Binding the molybdopterin synthase sulfur carrier subunit

The surface we are looking at lies on an actinomycete sulfur carrier subunit of molybdopterin synthase. Our minibinder covered a patch of its strands and neighboring loops, with leucine, methionine and phenylalanine side chains in the middle, charged residues around the rim, and the C-terminal tail along one side. Every structure and binding outcome here came from computation, and none was measured.

The target sequence was: MADGTKAVEVRYFAAAEAVTGIRSEVVHLTARADLRELRTVLVDRHGPDLGRILAVAGYLLGPAADGRGDGEFTRELSTKVGARVDVMPPFAGG

The 66-residue starting binder was: MSMFEEELAKYPREELIEKLKEFIRNAEEMREALRERGELSEKKDRQFREILRELRSLIKEAREKQ

Folding the sequences together gives this model.
Amino acid sequence: MADGTKAVEVRYFAAAEAVTGIRSEVVHLTARADLRELRTVLVDRHGPDLGRILAVAGYLLGPAADGRGDGEFTRELSTKVGARVDVMPPFAGG
Amino acid sequence: MSMFEEELAKYPREELIEKLKEFIRNAEEMREALRERGELSEKKDRQFREILRELRSLIKEAREKQ
């Protein structure tokens, strides 16, 4: 049993897919994780090029963090994450 | 102000417009990708429409500040 952690599927689009070289992965976050924790973990895994893209990215949650219904698009990093997050960078950055 | 809005404020008008156009293209591509996968719920589709409307409004504002 995860001791206060949860598995979150992260899917990468546009410039984020190009920088990471993958379309998706699973990361393990704390049970109370928000997008800020997610961003920290992803930058640790993939380095500063992804960090620059994530600085301007939006995130599409699906499902909502409480598992009830569909998630939403947000750029607010205090938003709690559920089972899946789609990363949508607006542009390549730089 | 969000981190995204702060990032946009760094660009001069012409560059800002080009960045916003790129954002529109990426948002439209993601919307279509989700539609093709059967993952574009009405709620998500409404959010994409709102995002696209906001981006077009920002381009209009940037052009009018001339």

The binder's N-terminal loop and first helix lay near target Val56, Arg75 and Phe91. Its second helix ran from the target's tail across Met88 and Phe13, and its third faced target Leu60 and Phe73. Each step was compared with the best design up to that point, which I will call the reference.

1. Next to the reference, the Leu34Ala variant was predicted to bind the target worse. Leu34, on the binder's second helix, had only brushed target Arg11, Phe13, Leu60 and Asp86. The variant could not be placed reliably, so we can only infer that the leucine filled space that alanine's methyl group left open. Leucine stayed.

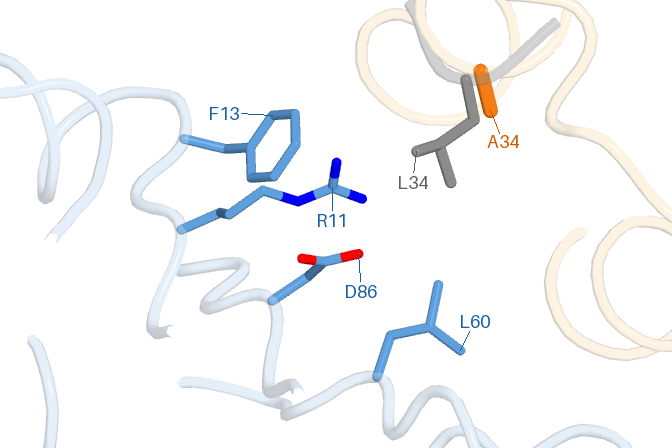
Leu34Ala is laid onto the earlier pose, with the old side chain gray, the new one orange, and target Arg11, Phe13, Leu60 and Asp86 blue. These views use one predicted model apiece and draw its polar contacts as dashes; the description keeps to bonds found in a majority of the models.

2. Phe23Leu with Lys44Ile appeared to impair modelled binding. Binder Phe23 had rested on target Met88 and Pro90, while Lys44, on the third helix, had lain against target Leu60, near the like charge of Arg84. Isoleucine might seem a natural partner for a leucine, but no dependable complex emerged, and this step alone could not separate the substitutions. Both were dropped.

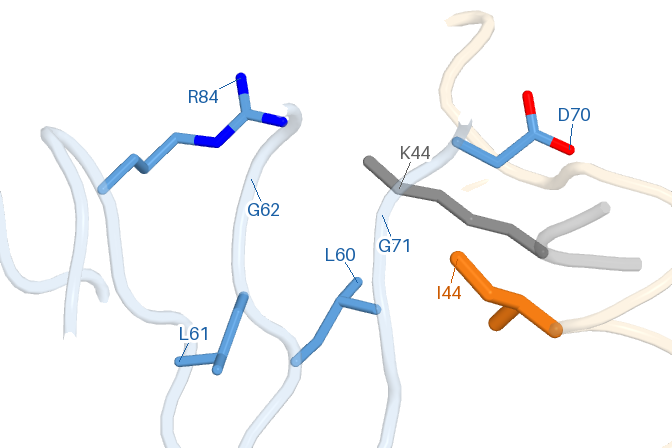
Lys44Ile is shown with target Leu60, Asp70 and Arg84.

3. Versus the reference, Phe23Leu alone was probably the weaker binder, according to the prediction. Besides its side-chain packing, binder Phe23 had shared a backbone hydrogen bond with target Pro90. Leucine could in principle keep that bond, so the likelier loss was the broad ring against target Met88 and Pro90, though the variant's position was too uncertain to check. Phenylalanine remained.

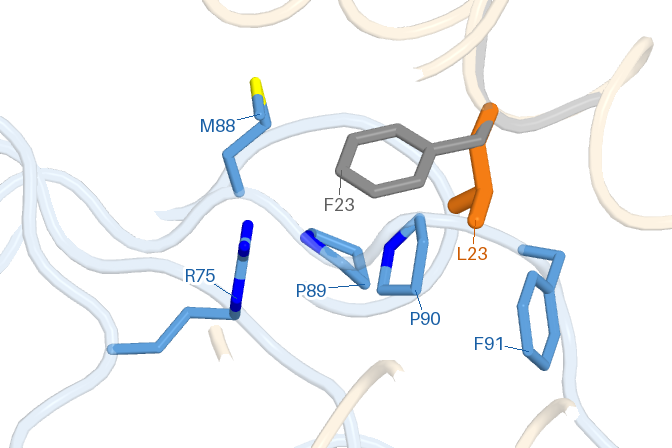
Phe23Leu is overlaid on the earlier pose beside target Met88, Pro90 and Phe91.

4. The Glu22Asn variant was computed to bind worse than the reference and was set aside. From the second helix, Glu22 had leaned on target Phe91 and hydrogen-bonded to the backbone of Ala92. Asparagine is a carbon shorter and may have offered the target's ring too little surface, but there was no trustworthy arrangement to inspect.

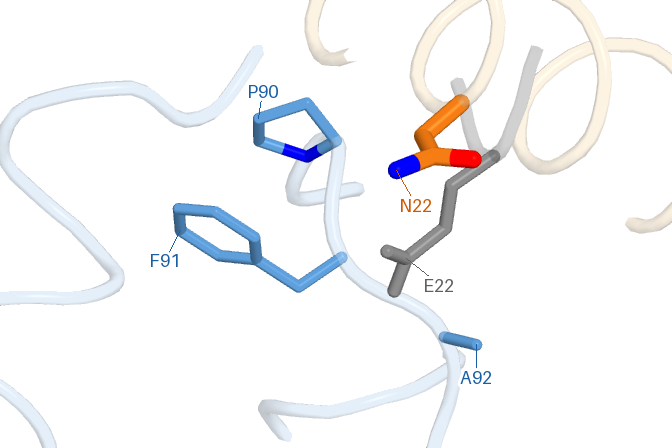
Glu22Asn appears alongside target Pro90, Phe91 and Ala92.

5. Ser41Lys appeared to weaken predicted binding. Ser41, in the loop between the binder's second and third helices, had hydrogen-bonded to target Asp70. You might expect lysine to make a salt bridge there, yet the variant found no convincing placement. Perhaps a short hydroxyl side chain suited the spacing better than a long, flexible one. Serine was kept.

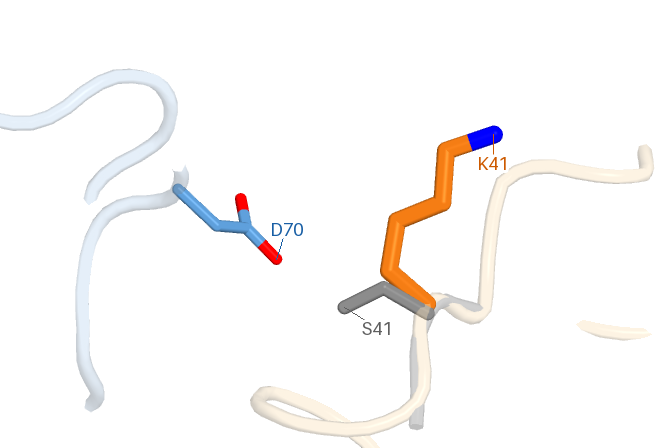
Ser41Lys is superimposed on the earlier pose next to target Asp70.

6. Against the reference, Phe23Met was expected to be the weaker binder, and it was discarded. Its geometry was unresolved, leaving the fate of the contacts with target Met88 and Pro90 unknown. Since leucine and methionine both fell short, this position seemed to favor a flat aromatic ring over hydrophobic character alone.

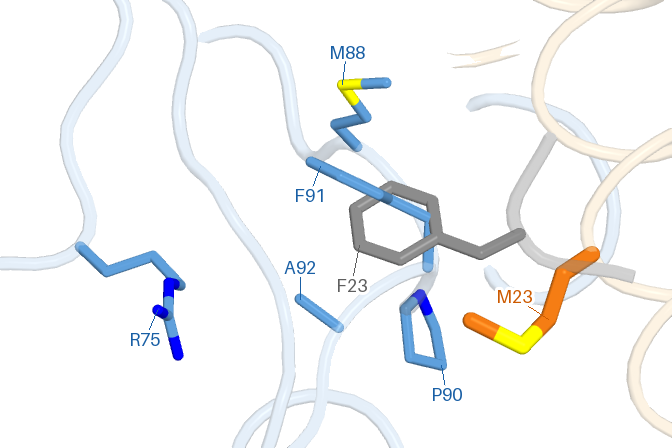
Phe23Met is drawn among target Arg75, Met88, Pro90 and Phe91.

7. Next to the reference, the variant with Leu34Phe and Ile51Leu bound worse in the calculation. Binder Leu34 had sat lightly by target Phe13 and Leu60, and Ile51, on the third helix, had pressed on target Phe73. A ring may have crowded the first site, or shifted branching may have loosened the second. Without a reliable structure or separate tests, the cause stayed open, and neither was retained.

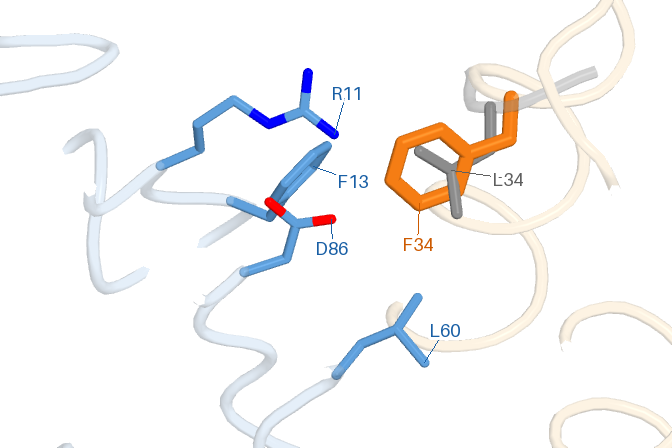
Leu34Phe is placed on the earlier pose with target Arg11, Phe13, Leu60 and Asp86.

8. Glu7Leu with Gln47Arg appeared to impair computed binding. Glu7, on the binder's first helix, had contacted target Val56, and Gln47, on its third, had contacted target Glu72. Leucine beside valine and arginine beside glutamate both sound sensible, but the pair yielded no credible complex, and the old contacts did not explain why. The reference stood.

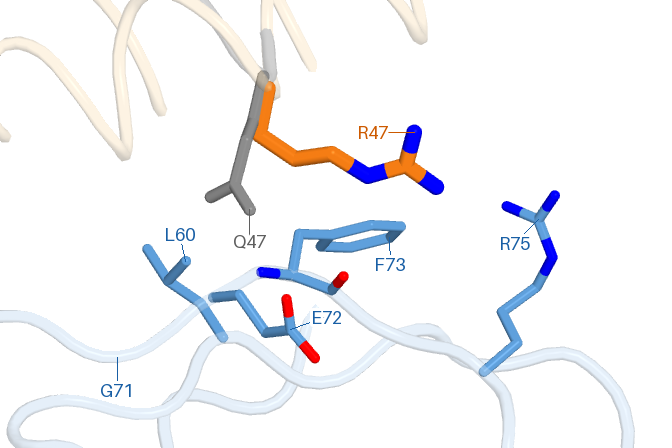
Gln47Arg is laid over the earlier pose near target Gly71, Glu72 and Phe73.

9. Versus the reference, Met30Trp was predicted to be the weaker binder. Met30, midway along the second helix, had nestled among target Phe13, Leu60, Asp86 and Met88. Methionine can bend to fit such a site, whereas a rigid indole was plausibly too bulky, although the variant could not be positioned with any assurance. Methionine stayed.

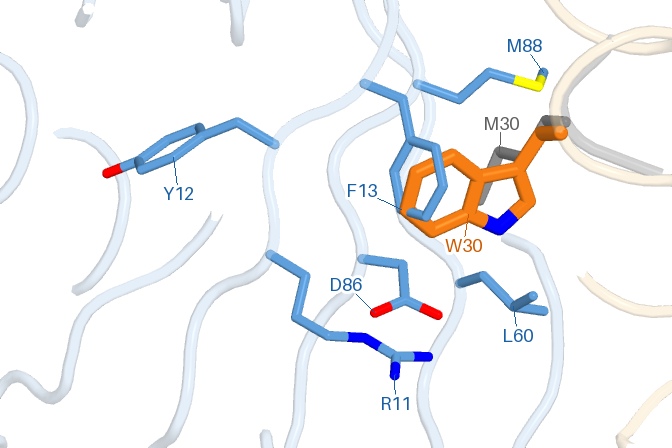
Met30Trp is set on the earlier pose amid target Phe13, Leu60, Asp86 and Met88.

10. Next to the reference, the Phe4Tyr variant was predicted to bind better. Phe4, in the binder's N-terminal loop, had touched target Val56, Arg75 and Pro90. Tyrosine held on to Arg75 and Pro90 and added a hydrogen bond to the target backbone at Gly58, suggesting that its hydroxyl anchored the ring. Elsewhere, binder Met3 gained packing and a backbone hydrogen bond with target Arg75, and binder Lys44 bonded to the backbone of target Gly62, while binder Phe23 lost touch with target Met88. This variant became the reference.

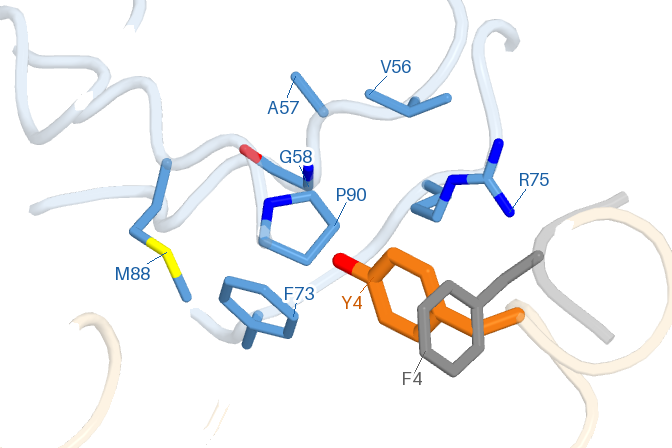
Phe4Tyr is shown with the old binder laid onto the new pose, beside target Val56, Gly58, Arg75 and Pro90.

11. Lys44Arg with Gln47Lys appeared to improve modelled binding. Arg44 kept the lysine's contact with target Leu60 and its salt bridge to Asp70, reached Gly71, and hydrogen-bonded to the target backbone at Leu61 instead of Gly62, despite lying near target Arg11 and Arg84. Gln47 had rested on target Glu72 and Phe73 and bonded to the latter's backbone, whereas Lys47 merely grazed Gly71 and Phe73. Binder Tyr4 also gained a hydrogen bond to the backbone of target Val56. Neither substitution could take the credit alone, and both were carried forward.

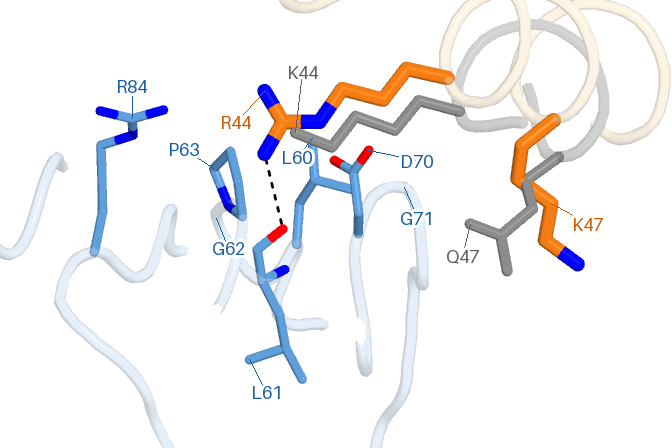
Lys44Arg and Gln47Lys are shown with target Leu60, Leu61, Asp70, Gly71 and Arg84.

12. Versus the reference, Glu22Leu was probably about as good a binder, by prediction. Leucine preserved the packing against target Phe91 but gave up the hydrogen bond to Ala92. Among other shifts, binder Tyr4 and Lys19 made new contacts with target Phe91, which may have compensated. Taken with the asparagine result, this suggested that covering the ring mattered more here than charge. The reference kept Glu22.

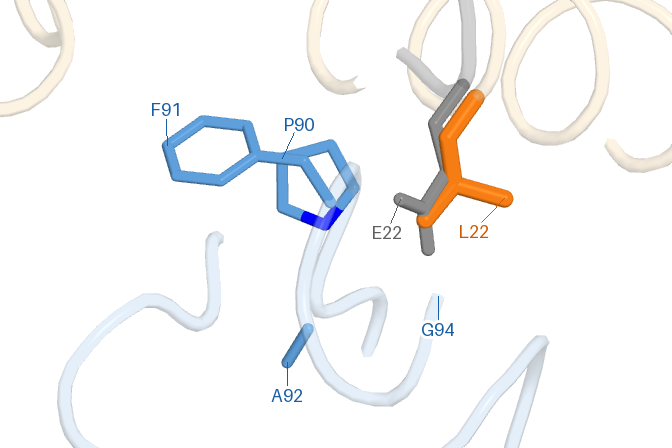
Glu22Leu is seen beside target Pro90, Phe91, Ala92 and Gly94.

13. The variant with Lys19Asp and Arg44His was computed to bind far worse than the reference. Lys19, on the second helix, had lain along target Phe91, and binder Arg44 had engaged target Leu60, Leu61, Asp70 and Gly71. Both substitutions replaced a long, positive side chain with a shorter one, plausibly costing packing and a salt bridge. No clear binding mode remained, the blame could not be divided, and both were rejected.

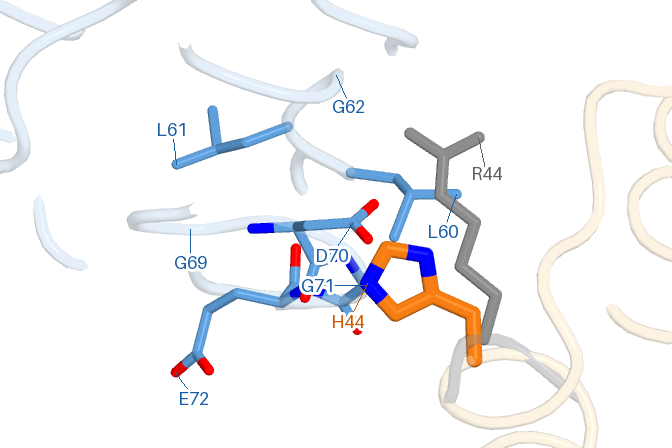
Arg44His is overlaid on the earlier pose by target Leu60, Leu61, Asp70 and Gly71.

14. Met3Trp appeared to impair predicted binding. Binder Met3 had rested on target Phe73 and Arg75, with a backbone hydrogen bond to the latter. Tryptophan spread farther, onto target Gly58, Thr74 and Pro90, but that bond disappeared. Its binder neighbor Tyr4 also lost its hydrogen bonds to target Val56 and Gly58 and its contact with Arg75. The extra packing apparently did not repay unsettling the tyrosine, and methionine remained.

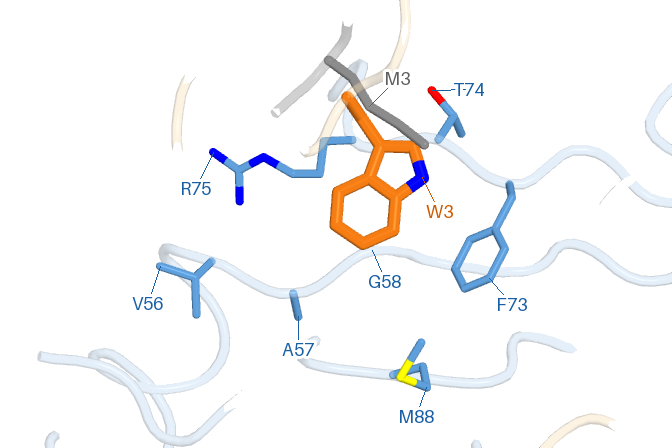
Met3Trp is drawn with target Val56, Gly58, Phe73, Thr74 and Arg75.

15. Against the reference, Phe48Ile was expected to be the stronger binder. Phe48, on the third helix, had sat against target Leu60, which isoleucine only skimmed, so the local contact did not explain the gain. Elsewhere, binder Phe23 regained target Met88, binder Leu34 settled on target Phe13, and binder Glu39 met target Arg84, although hydrogen bonds to the target backbone at Leu61 and Asp70 were among the losses. The smaller side chain may have let the helices seat differently. Ile48 joined the reference.

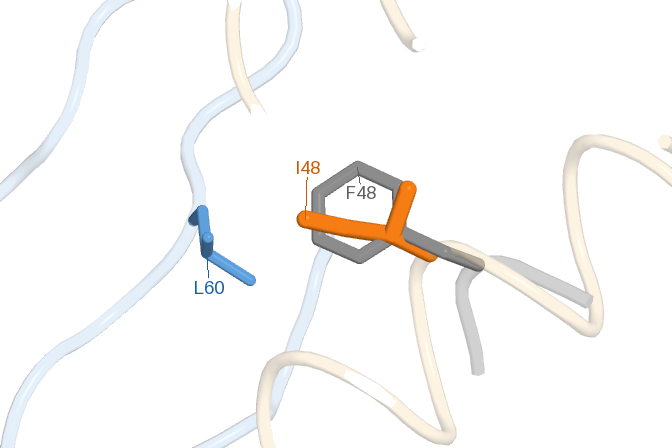
Phe48Ile is shown next to target Leu60.

16. Next to the reference, the Leu8Phe variant bound better in the model. Leu8, on the first helix, had packed against target Phe91, and the new ring made only glancing contact with it, while binder Asn26 picked up target Met88. These contacts hardly accounted for the result, though the ring could have helped the binder's own helices fit together. Phe8 was carried forward.

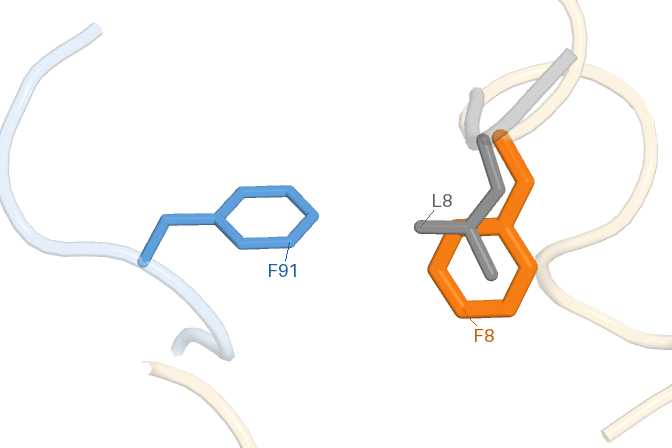
Leu8Phe is shown beside target Phe91.

17. Arg44Lys appeared to improve computed binding. By now, binder Arg44 had salt bridges with target Asp70 and Asp86 and lay close to target Arg84. Lysine kept the Asp86 bridge and the contact with target Leu60, with target Arg11 now its like-charged neighbor. Binder Lys47 also reached target Leu60, while binder Glu39 lost its bridge to target Arg84 and packed against Arg11. The slimmer lysine perhaps fitted this charged rim better in the altered binder, a reason not to credit arginine for step 11. Lys44 returned to the reference.

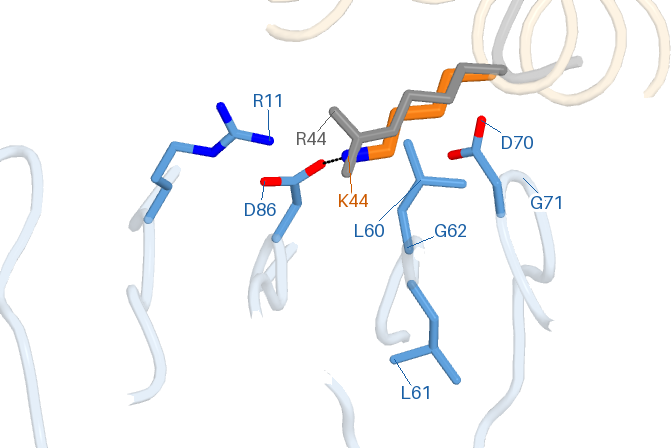
Arg44Lys appears among target Arg11, Leu60, Asp70 and Asp86.

18. Versus the reference, Met1Tyr was predicted to be by far the weaker binder. The binder's first residue had scarcely reached target Phe73. Tyrosine lay properly against that ring, while binder Glu7 lost contact with target Phe91. Such modest changes did not explain so large a drop. Methionine was kept.

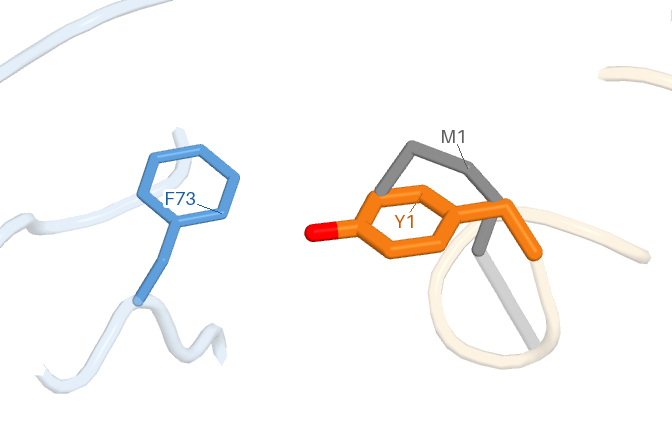
Met1Tyr is drawn next to target Phe73.

The best design overall carried Phe4Tyr, Leu8Phe, Gln47Lys and Phe48Ile. It was predicted to bind far better than the start, and its interface was modelled with confidence.

Its sequence was: MSMYEEEFAKYPREELIEKLKEFIRNAEEMREALRERGELSEKKDRKIREILRELRSLIKEAREKQ

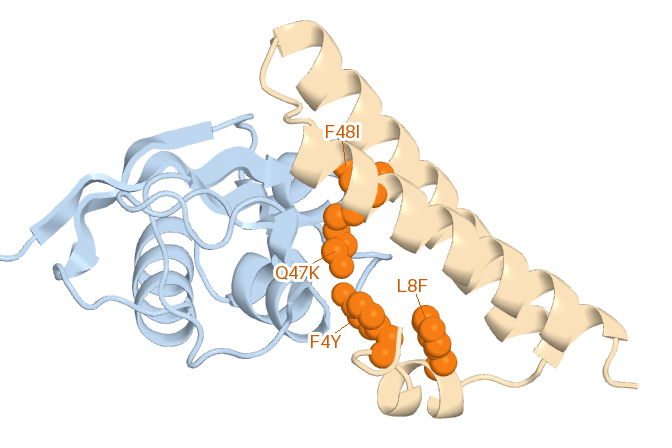
The whole final complex is shown with the target pale blue, the binder pale orange, and the side chains that differ from the start as orange spheres.

So what did this target want from a binder? At the center, the predictions favored an aromatic Phe23 against target Met88 and Pro90, a flexible Met30 among target Phe13, Leu60 and Met88, and a medium-sized Leu34 beside it. At the binder's N-terminal end, they favored Tyr4, hydrogen-bonded to the target backbone at Val56 and Gly58, with Met3 alongside. Around target Phe91, they favored phenylalanine at binder position 8 and accepted glutamate or leucine at 22. Near target Leu60 and the charged rim, they favored a compact Ile48, a Lys44 paired with target Asp86, and a small Ser41 bonded to target Asp70. Binder Lys47 belonged to the best design but was never tested alone.

The predictions went against tryptophan at binder positions 3 and 30, tyrosine at 1, asparagine at 22, loss of the ring at 23, alanine at 34, lysine at 41, and shortening the positive side chains at 19 and 44 together. On this surface, they favored side chains sized to their sites, and added contact alone did not guarantee a better design.